Design review: a minibinder against a Bacteroidota Arm DNA-binding domain-containing protein

Target sequence: MMDTKLSILFYSKTSKQTKDGLTPIYLRITINGERFEQSTQRYVSLKAWSKEGGRAKGNSEEARTINYFLDSLKQKVYDYQQRFCRVCYNYY

Starting binder: EEEDDFDTVSYESFKKFTKLVLKALRKKGSEPQIEAFEIMRDKIRDLFEKGKLTIDDFIEFVVAGYGKLQEVLLESEEESQ

Predicted structure:
Amino acid sequence: MMDTKLSILFYSKTSKQTKDGLTPIYLRITINGERFEQSTQRYVSLKAWSKEGGRAKGNSEEARTINYFLDSLKQKVYDYQQRFCRVCYNYY
Amino acid sequence: EEEDDFDTVSYESFKKFTKLVLKALRKKGSEPQIEAFEIMRDKIRDLFEKGKLTIDDFIEFVVAGYGKLQEVLLESEEESQ
């Protein structure tokens, strides 16, 4: 059975850690079990990243700025999904 | 491999995705749909190779392709034999 579900995940790619100890945050979009990944070009220290939450930890200005940006990307995916994926929406 | 260029993984994902969408479009899509997607693919590939692909471009391309897959799957129900 073909599964056409789309899901998103943010993760820090530790294999690409910079000299300063920062890791790039990646967006993963999964469609039918295939992963499509791209750097968000945002960076976070490994200790400041919540793997389970897919967000930066804490209430620092930096963490809030990162998380607002990630939330904006997530919303963009959902907005495009709503626009382009008619079978994924309730129709009244 | 992974040390050389982390964008290599993204490029491989891009190639897989374009093949998936084109395969579906060739089965059930129209020639205009195939041509439009190929133009978009070429634009995205060029941006990616130049290192100018933004996260917004990536999201739009992937989600638009997802919408085309859904559209084609819906049409294939009408033409299944």

The site on this Arm domain protein combines strands carrying Leu27, Ile29, Ile31 and Phe36 with a helix carrying Leu73, Val77 and Tyr80. The binder lays helix 3 across this largely hydrophobic surface, while helix 1 runs beside target Phe36 to Gln38. All structures here are modelled, and every binding outcome is a prediction drawn from them, not a measurement. Each candidate mutates the current lead, initially the starting binder.

The F6K+Y66F candidate, modelled with the target, seems no different as a binder. Binder position 6, in the N-terminal loop, loses target Tyr26, and Phe66 on helix 3 lacks the hydroxyl that bonded to the target Thr4 backbone. Its ring still meets target Thr4 and Ile31, so the hydrogen bond looks dispensable.

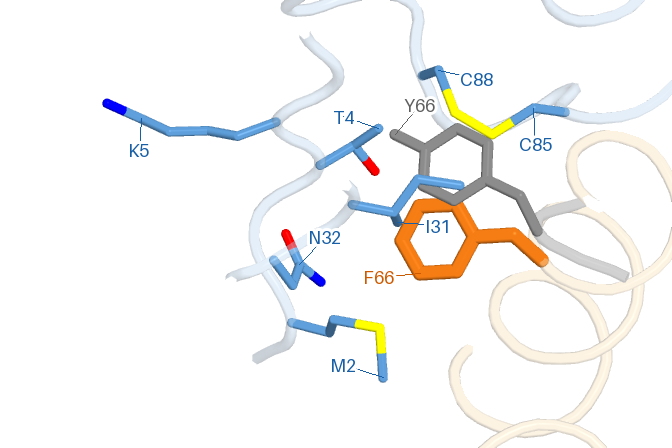
Y66F near target Thr4 and Ile31, with the old side chain gray, the new one orange and target residues blue. The close-ups each come from a single predicted structure, whose polar contacts are dashed; some don't hold up in repeat predictions, and the text doesn't count them.

E2Q+D56G+I59R sends predicted binding far below the current lead. No reliable pose emerges. In the lead, helix 3 sets Ile59 among target Leu27, Leu73, Val77 and Tyr80 and pairs Asp56 with target Lys76. Burying arginine is a likely cost, though glycine also removes the salt bridge and may loosen the helix.

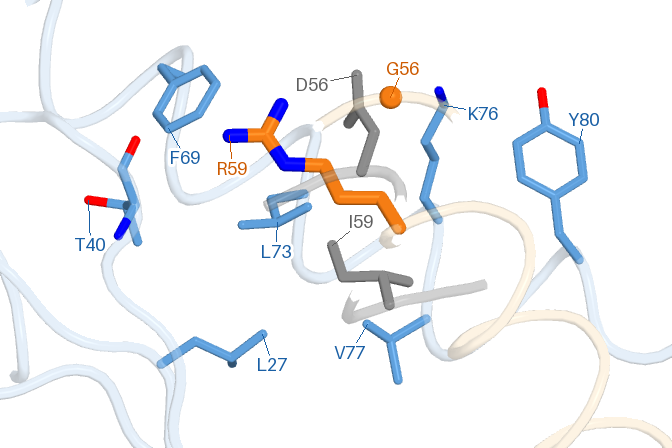
I59R and D56G with target Leu27, Lys76 and Tyr80.

Under I59D+V63S, interaction is predicted to be strongly disfavoured. The binder cannot be placed with confidence. Its Ile59 and Val63 had covered target Val77 and Tyr80 from successive helical turns, and a carboxylate and a small hydroxyl probably suit that oily surface poorly.

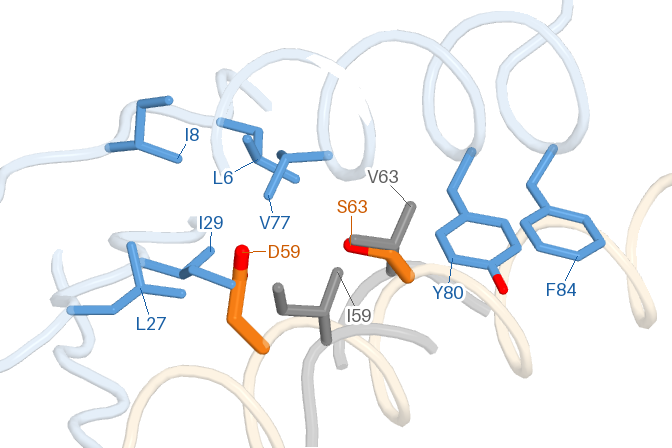
I59D and V63S, laid onto the earlier pose, near target Leu27, Val77 and Tyr80.

Put simply, S10N+I55T is expected to hold the target about as before. On helix 1, Asn10 keeps the bond to the target Glu37 backbone but drops the one to Gln38. On helix 3, Thr55 trades contact with target Leu27 and Gln38 for a hydrogen bond to the Ser39 backbone, which may compensate.

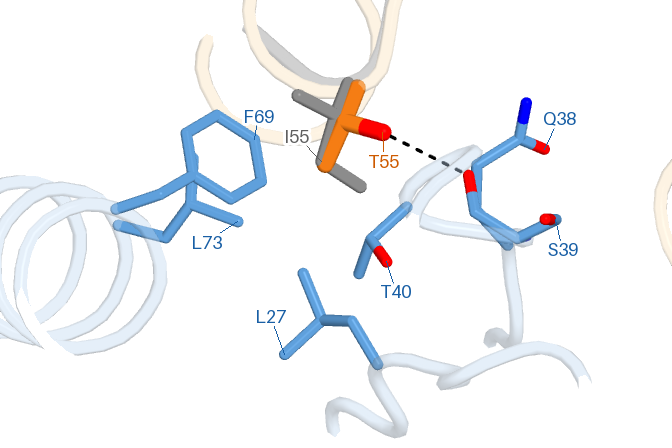
I55T beside target Ser39 and Leu73.

I55W+D56E is flagged for a predicted affinity loss. The pose is too uncertain to read. Glutamate preserves the charge that faced target Lys76, so suspicion falls more on tryptophan, which may be too bulky between target Leu27, Gln38 and Leu73.

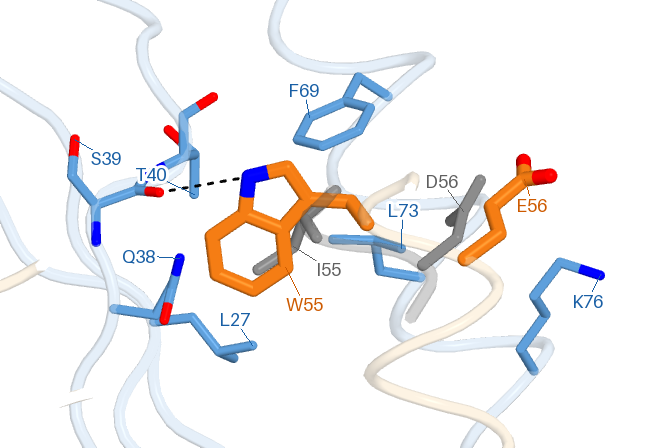
I55W and D56E with target Leu27, Leu73 and Lys76.

Per the model, binding after K16R+Y66I moves neither up nor down. Arg16 on helix 1 forms a salt bridge with target Glu34, while binder Ile66 retains only target Ile31 among the tyrosine's partners, and the pose shifts. Gain and loss may cancel.

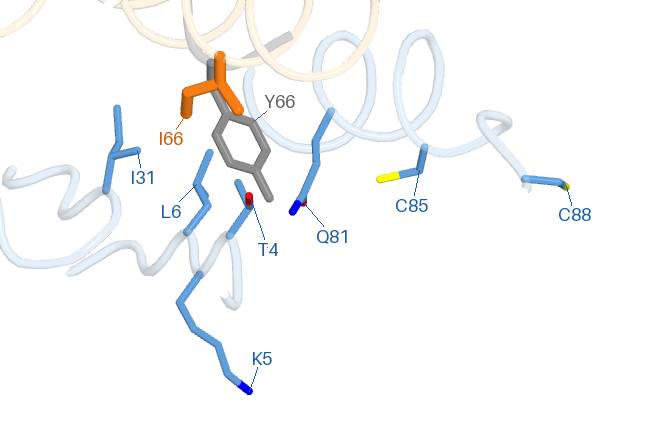
Y66I near target Thr4, Leu6 and Ile31.

The modelled E3K+E71D candidate appears to bind much like the lead, which is still the starting binder. Binder position 3 has no lasting contact in either form, and position 71 gives up only a glancing touch on target Arg86.

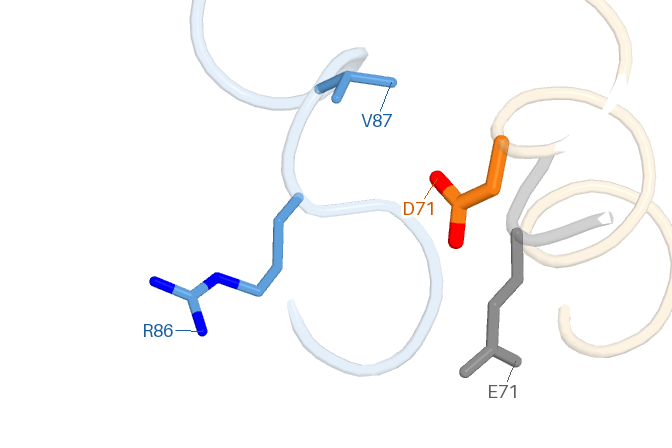
E71D near target Arg86 and Val87.

V9D+V63M brings predicted binding up and becomes the current lead. On helix 1, Asp9 turns an idle position into a salt bridge with target Lys13. Binder Met63 keeps valine's contacts with target Val77, Tyr80 and Gln81, and its longer, flexible chain also reaches Leu6 and Phe84. Binder Asp7 now engages target Lys16 and Tyr26 as well. Either mutation could account for the gain.

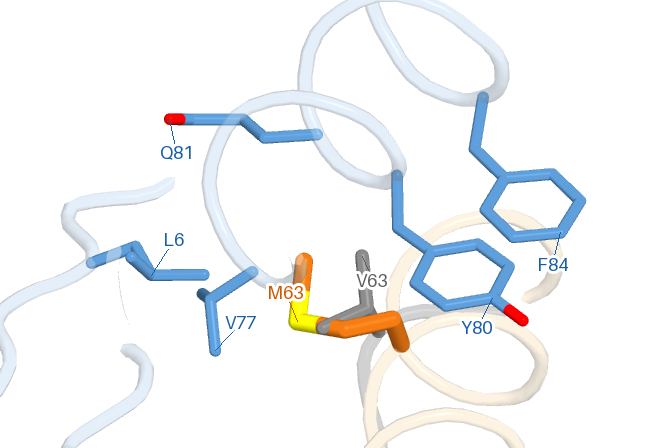
V63M among target Leu6, Val77, Tyr80 and Phe84.

With D7T+F17Y, the computed interaction is disfavoured. Binder Thr7 loses aspartate's salt bridge to target Lys16 and its hydrogen bond to Tyr26. Tyr17 on helix 1 keeps target Phe36 and adds Ile31, and the pose shifts. Losing the loop's charged anchor is a plausible cause.

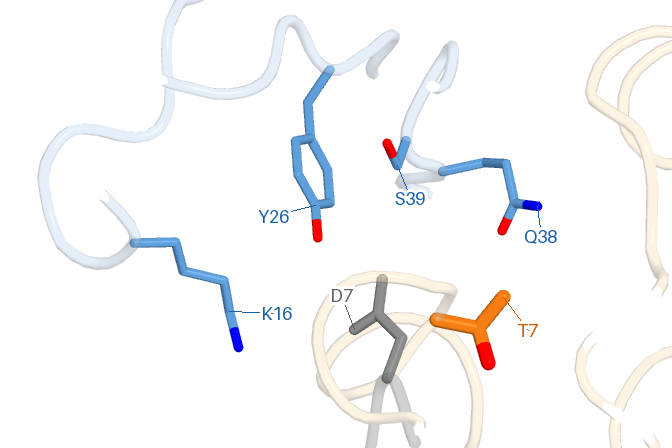
D7T near target Lys16 and Tyr26.

F58R+A64V is predicted to make the binder stick less tightly. Phe58 on helix 3 had touched target Leu27, Ile29 and Phe36 through Gln38, whereas arginine meets only Gln38. Binder Val64 rests against target Phe84, apparently too little to offset a charge over the hydrophobic strands.

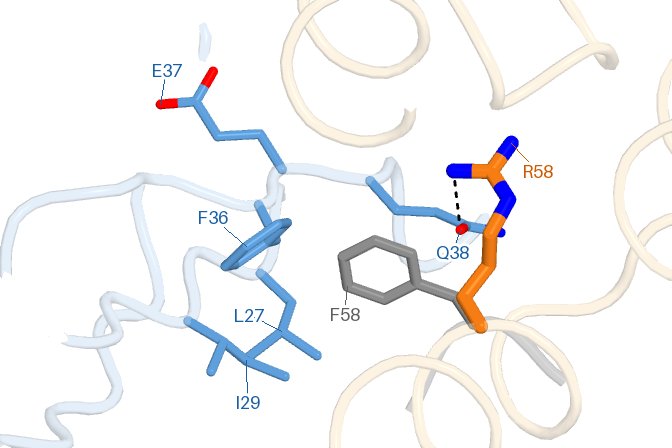
F58R with target Leu27, Phe36 and Gln38.

The prediction for F48N+F58Y+E71W flags a loss of affinity. Binder Tyr58 no longer reaches target Leu27 and Ile29, perhaps because its hydroxyl resists burial. Asn48 has no steady target contact and may weaken helix 2's contribution to the binder core. Binder Trp71 picks up target Tyr91 without rescuing the candidate.

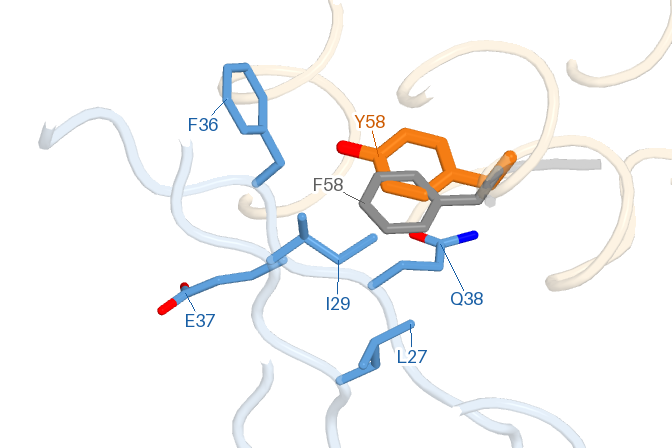
F58Y with target Leu27, Ile29 and Phe36.

Per the model, binding after L20M+L73K moves upward, and both mutations join the lead. Met20 on helix 1 reaches target Ile31 and Glu34, where leucine had no stable contact, and Lys73 on helix 3 lies against target Asp3. Binder Phe14, Phe61 and Val62 also close around target Phe36. Broader coverage may outweigh the lost salt bridge from binder Lys16 to target Glu34.

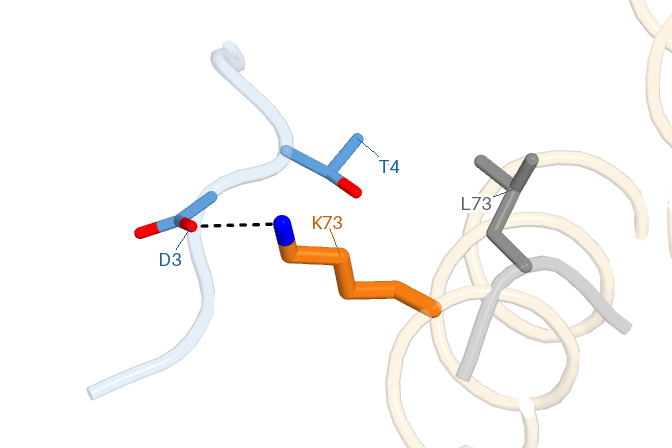
L73K beside target Asp3 and Thr4.

Modelled in complex, V62W+M63V seems a far weaker binder. Back at valine, binder position 63 touches only target Tyr80. Binder Trp62 adds target Ile31, but binder Phe14, Met20 and Phe58 each lose a hydrophobic contact. Valine at 63 reached more of the target in the starting binder, so the large indole may be propping the interface open.

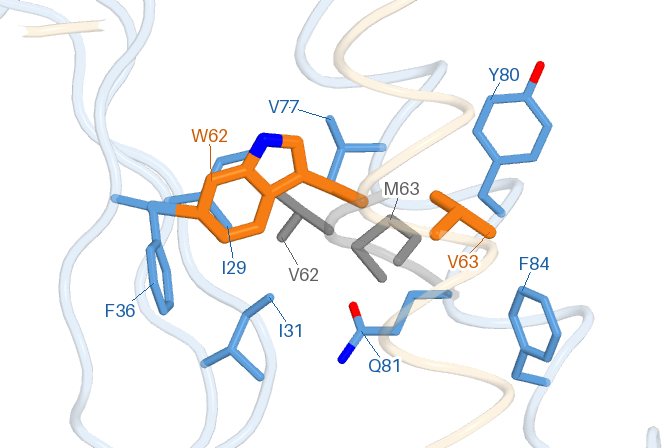
V62W and M63V with target Ile29, Phe36 and Tyr80.

K16R+F58A raises predicted binding and is carried forward. Binder Arg16 forms the salt bridge to target Glu34, while Ala58 keeps only target Phe36 and Gln38. The contacts do not explain why losing the ring is tolerated; perhaps this position cares more about polarity than size. K16R earlier gave no net gain alongside Y66I, so it cannot take sole credit.

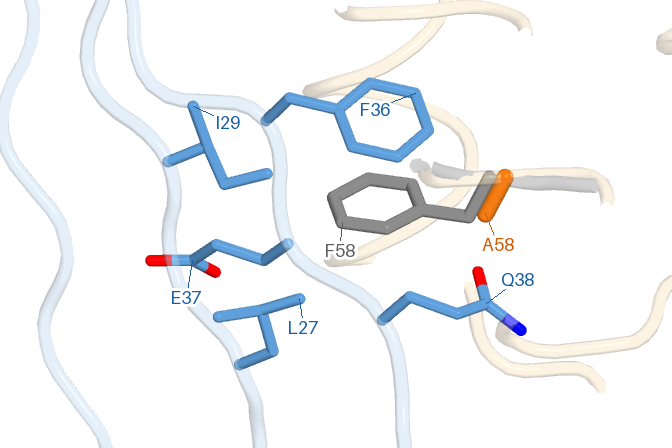
F58A with target Leu27, Ile29, Phe36 and Gln38.

Under D4I+D5P+S76L, interaction is predicted to be favoured, making this the current lead. Two loop aspartates without steady partners give way to Ile4, which lies against target Gln38 and Gln41, and Pro5, which grazes Gln41 and may stiffen the loop. Binder Glu2 and Asp7 gain salt bridges to target Arg42 and Lys16, respectively. Binder position 76 stays clear of the target, so a better seated loop is the likelier explanation.

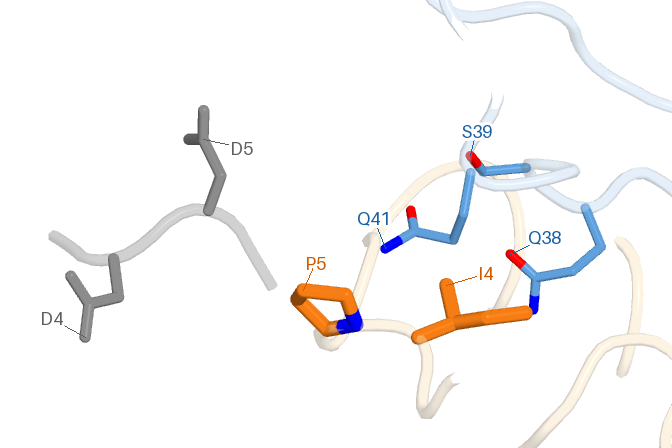
D4I and D5P near target Gln38 and Gln41, with the old binder laid onto the new pose.

In plain terms, E2W+F14I is expected to grip the target far less tightly. Binder Trp2 gives up the salt bridge with target Arg42 and lands on target Leu73 and Lys76, while binder Ile14 still touches target Phe36. The links from binder Asp7 to target Tyr26 and from binder Asp9 to target Lys13 break, suggesting that the loop is pulled out of place.

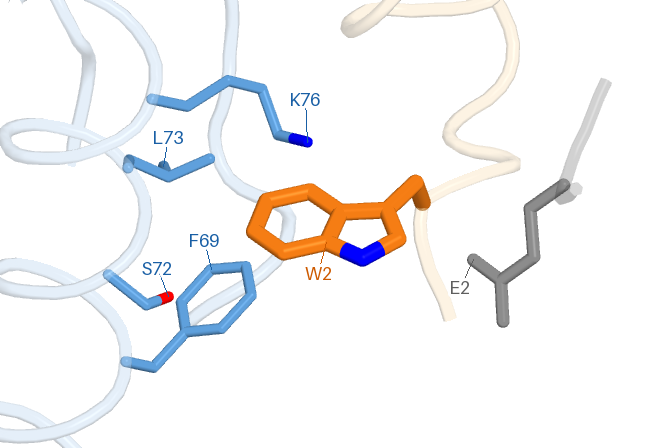
E2W near target Leu73 and Lys76, with the old binder laid onto the new pose.

The best design overall carries D4I+D5P+V9D+K16R+L20M+F58A+V63M+L73K+S76L. It is predicted to bind far better than the start, with a confidently modelled interface.

Final binder: EEEIPFDTDSYESFKRFTKMVLKALRKKGSEPQIEAFEIMRDKIRDLFEKGKLTIDDAIEFVMAGYGKLQEVKLELEEESQ

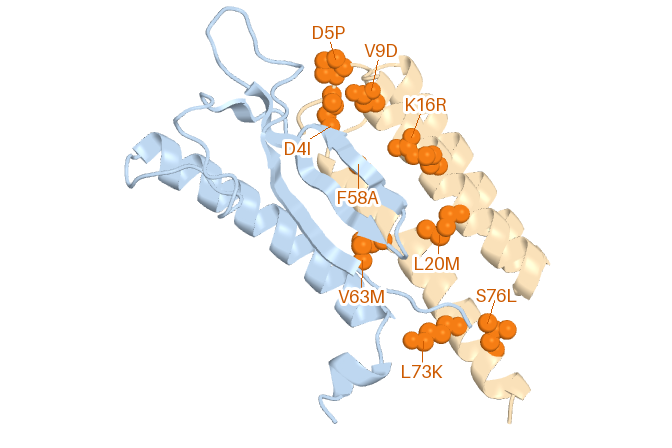
The whole final complex, with the target pale blue, the binder pale orange and side chains that differ from the start as orange spheres.

Against this target, the predictions favor a nonpolar face on binder helix 3: Ile59 over target Leu27, Leu73, Val77 and Tyr80, a compact Val62 over target Ile29 and Phe36, and a long, flexible Met63 reaching target Leu6. Binder position 58 accepts alanine or phenylalanine, and Phe14, Phe17 and Met20 on helix 1 extend the cover over target Ile31 and Phe36. Binder positions 10 and 66 tolerate the substitutions tried.

Around that core they favor matched charges, with binder Glu2, Asp7, Asp9 and Asp56 facing target Arg42, Lys16, Lys13 and Lys76, respectively. Binder Arg16 can pair with target Glu34, though that bridge is not among the final contacts. They argue against charge at binder position 59, polar groups at 58 or 63, tryptophan at 55 or 62, and removing the acids at 2 or 7. Every mutation was tried alongside others, so each of these preferences remains an inference.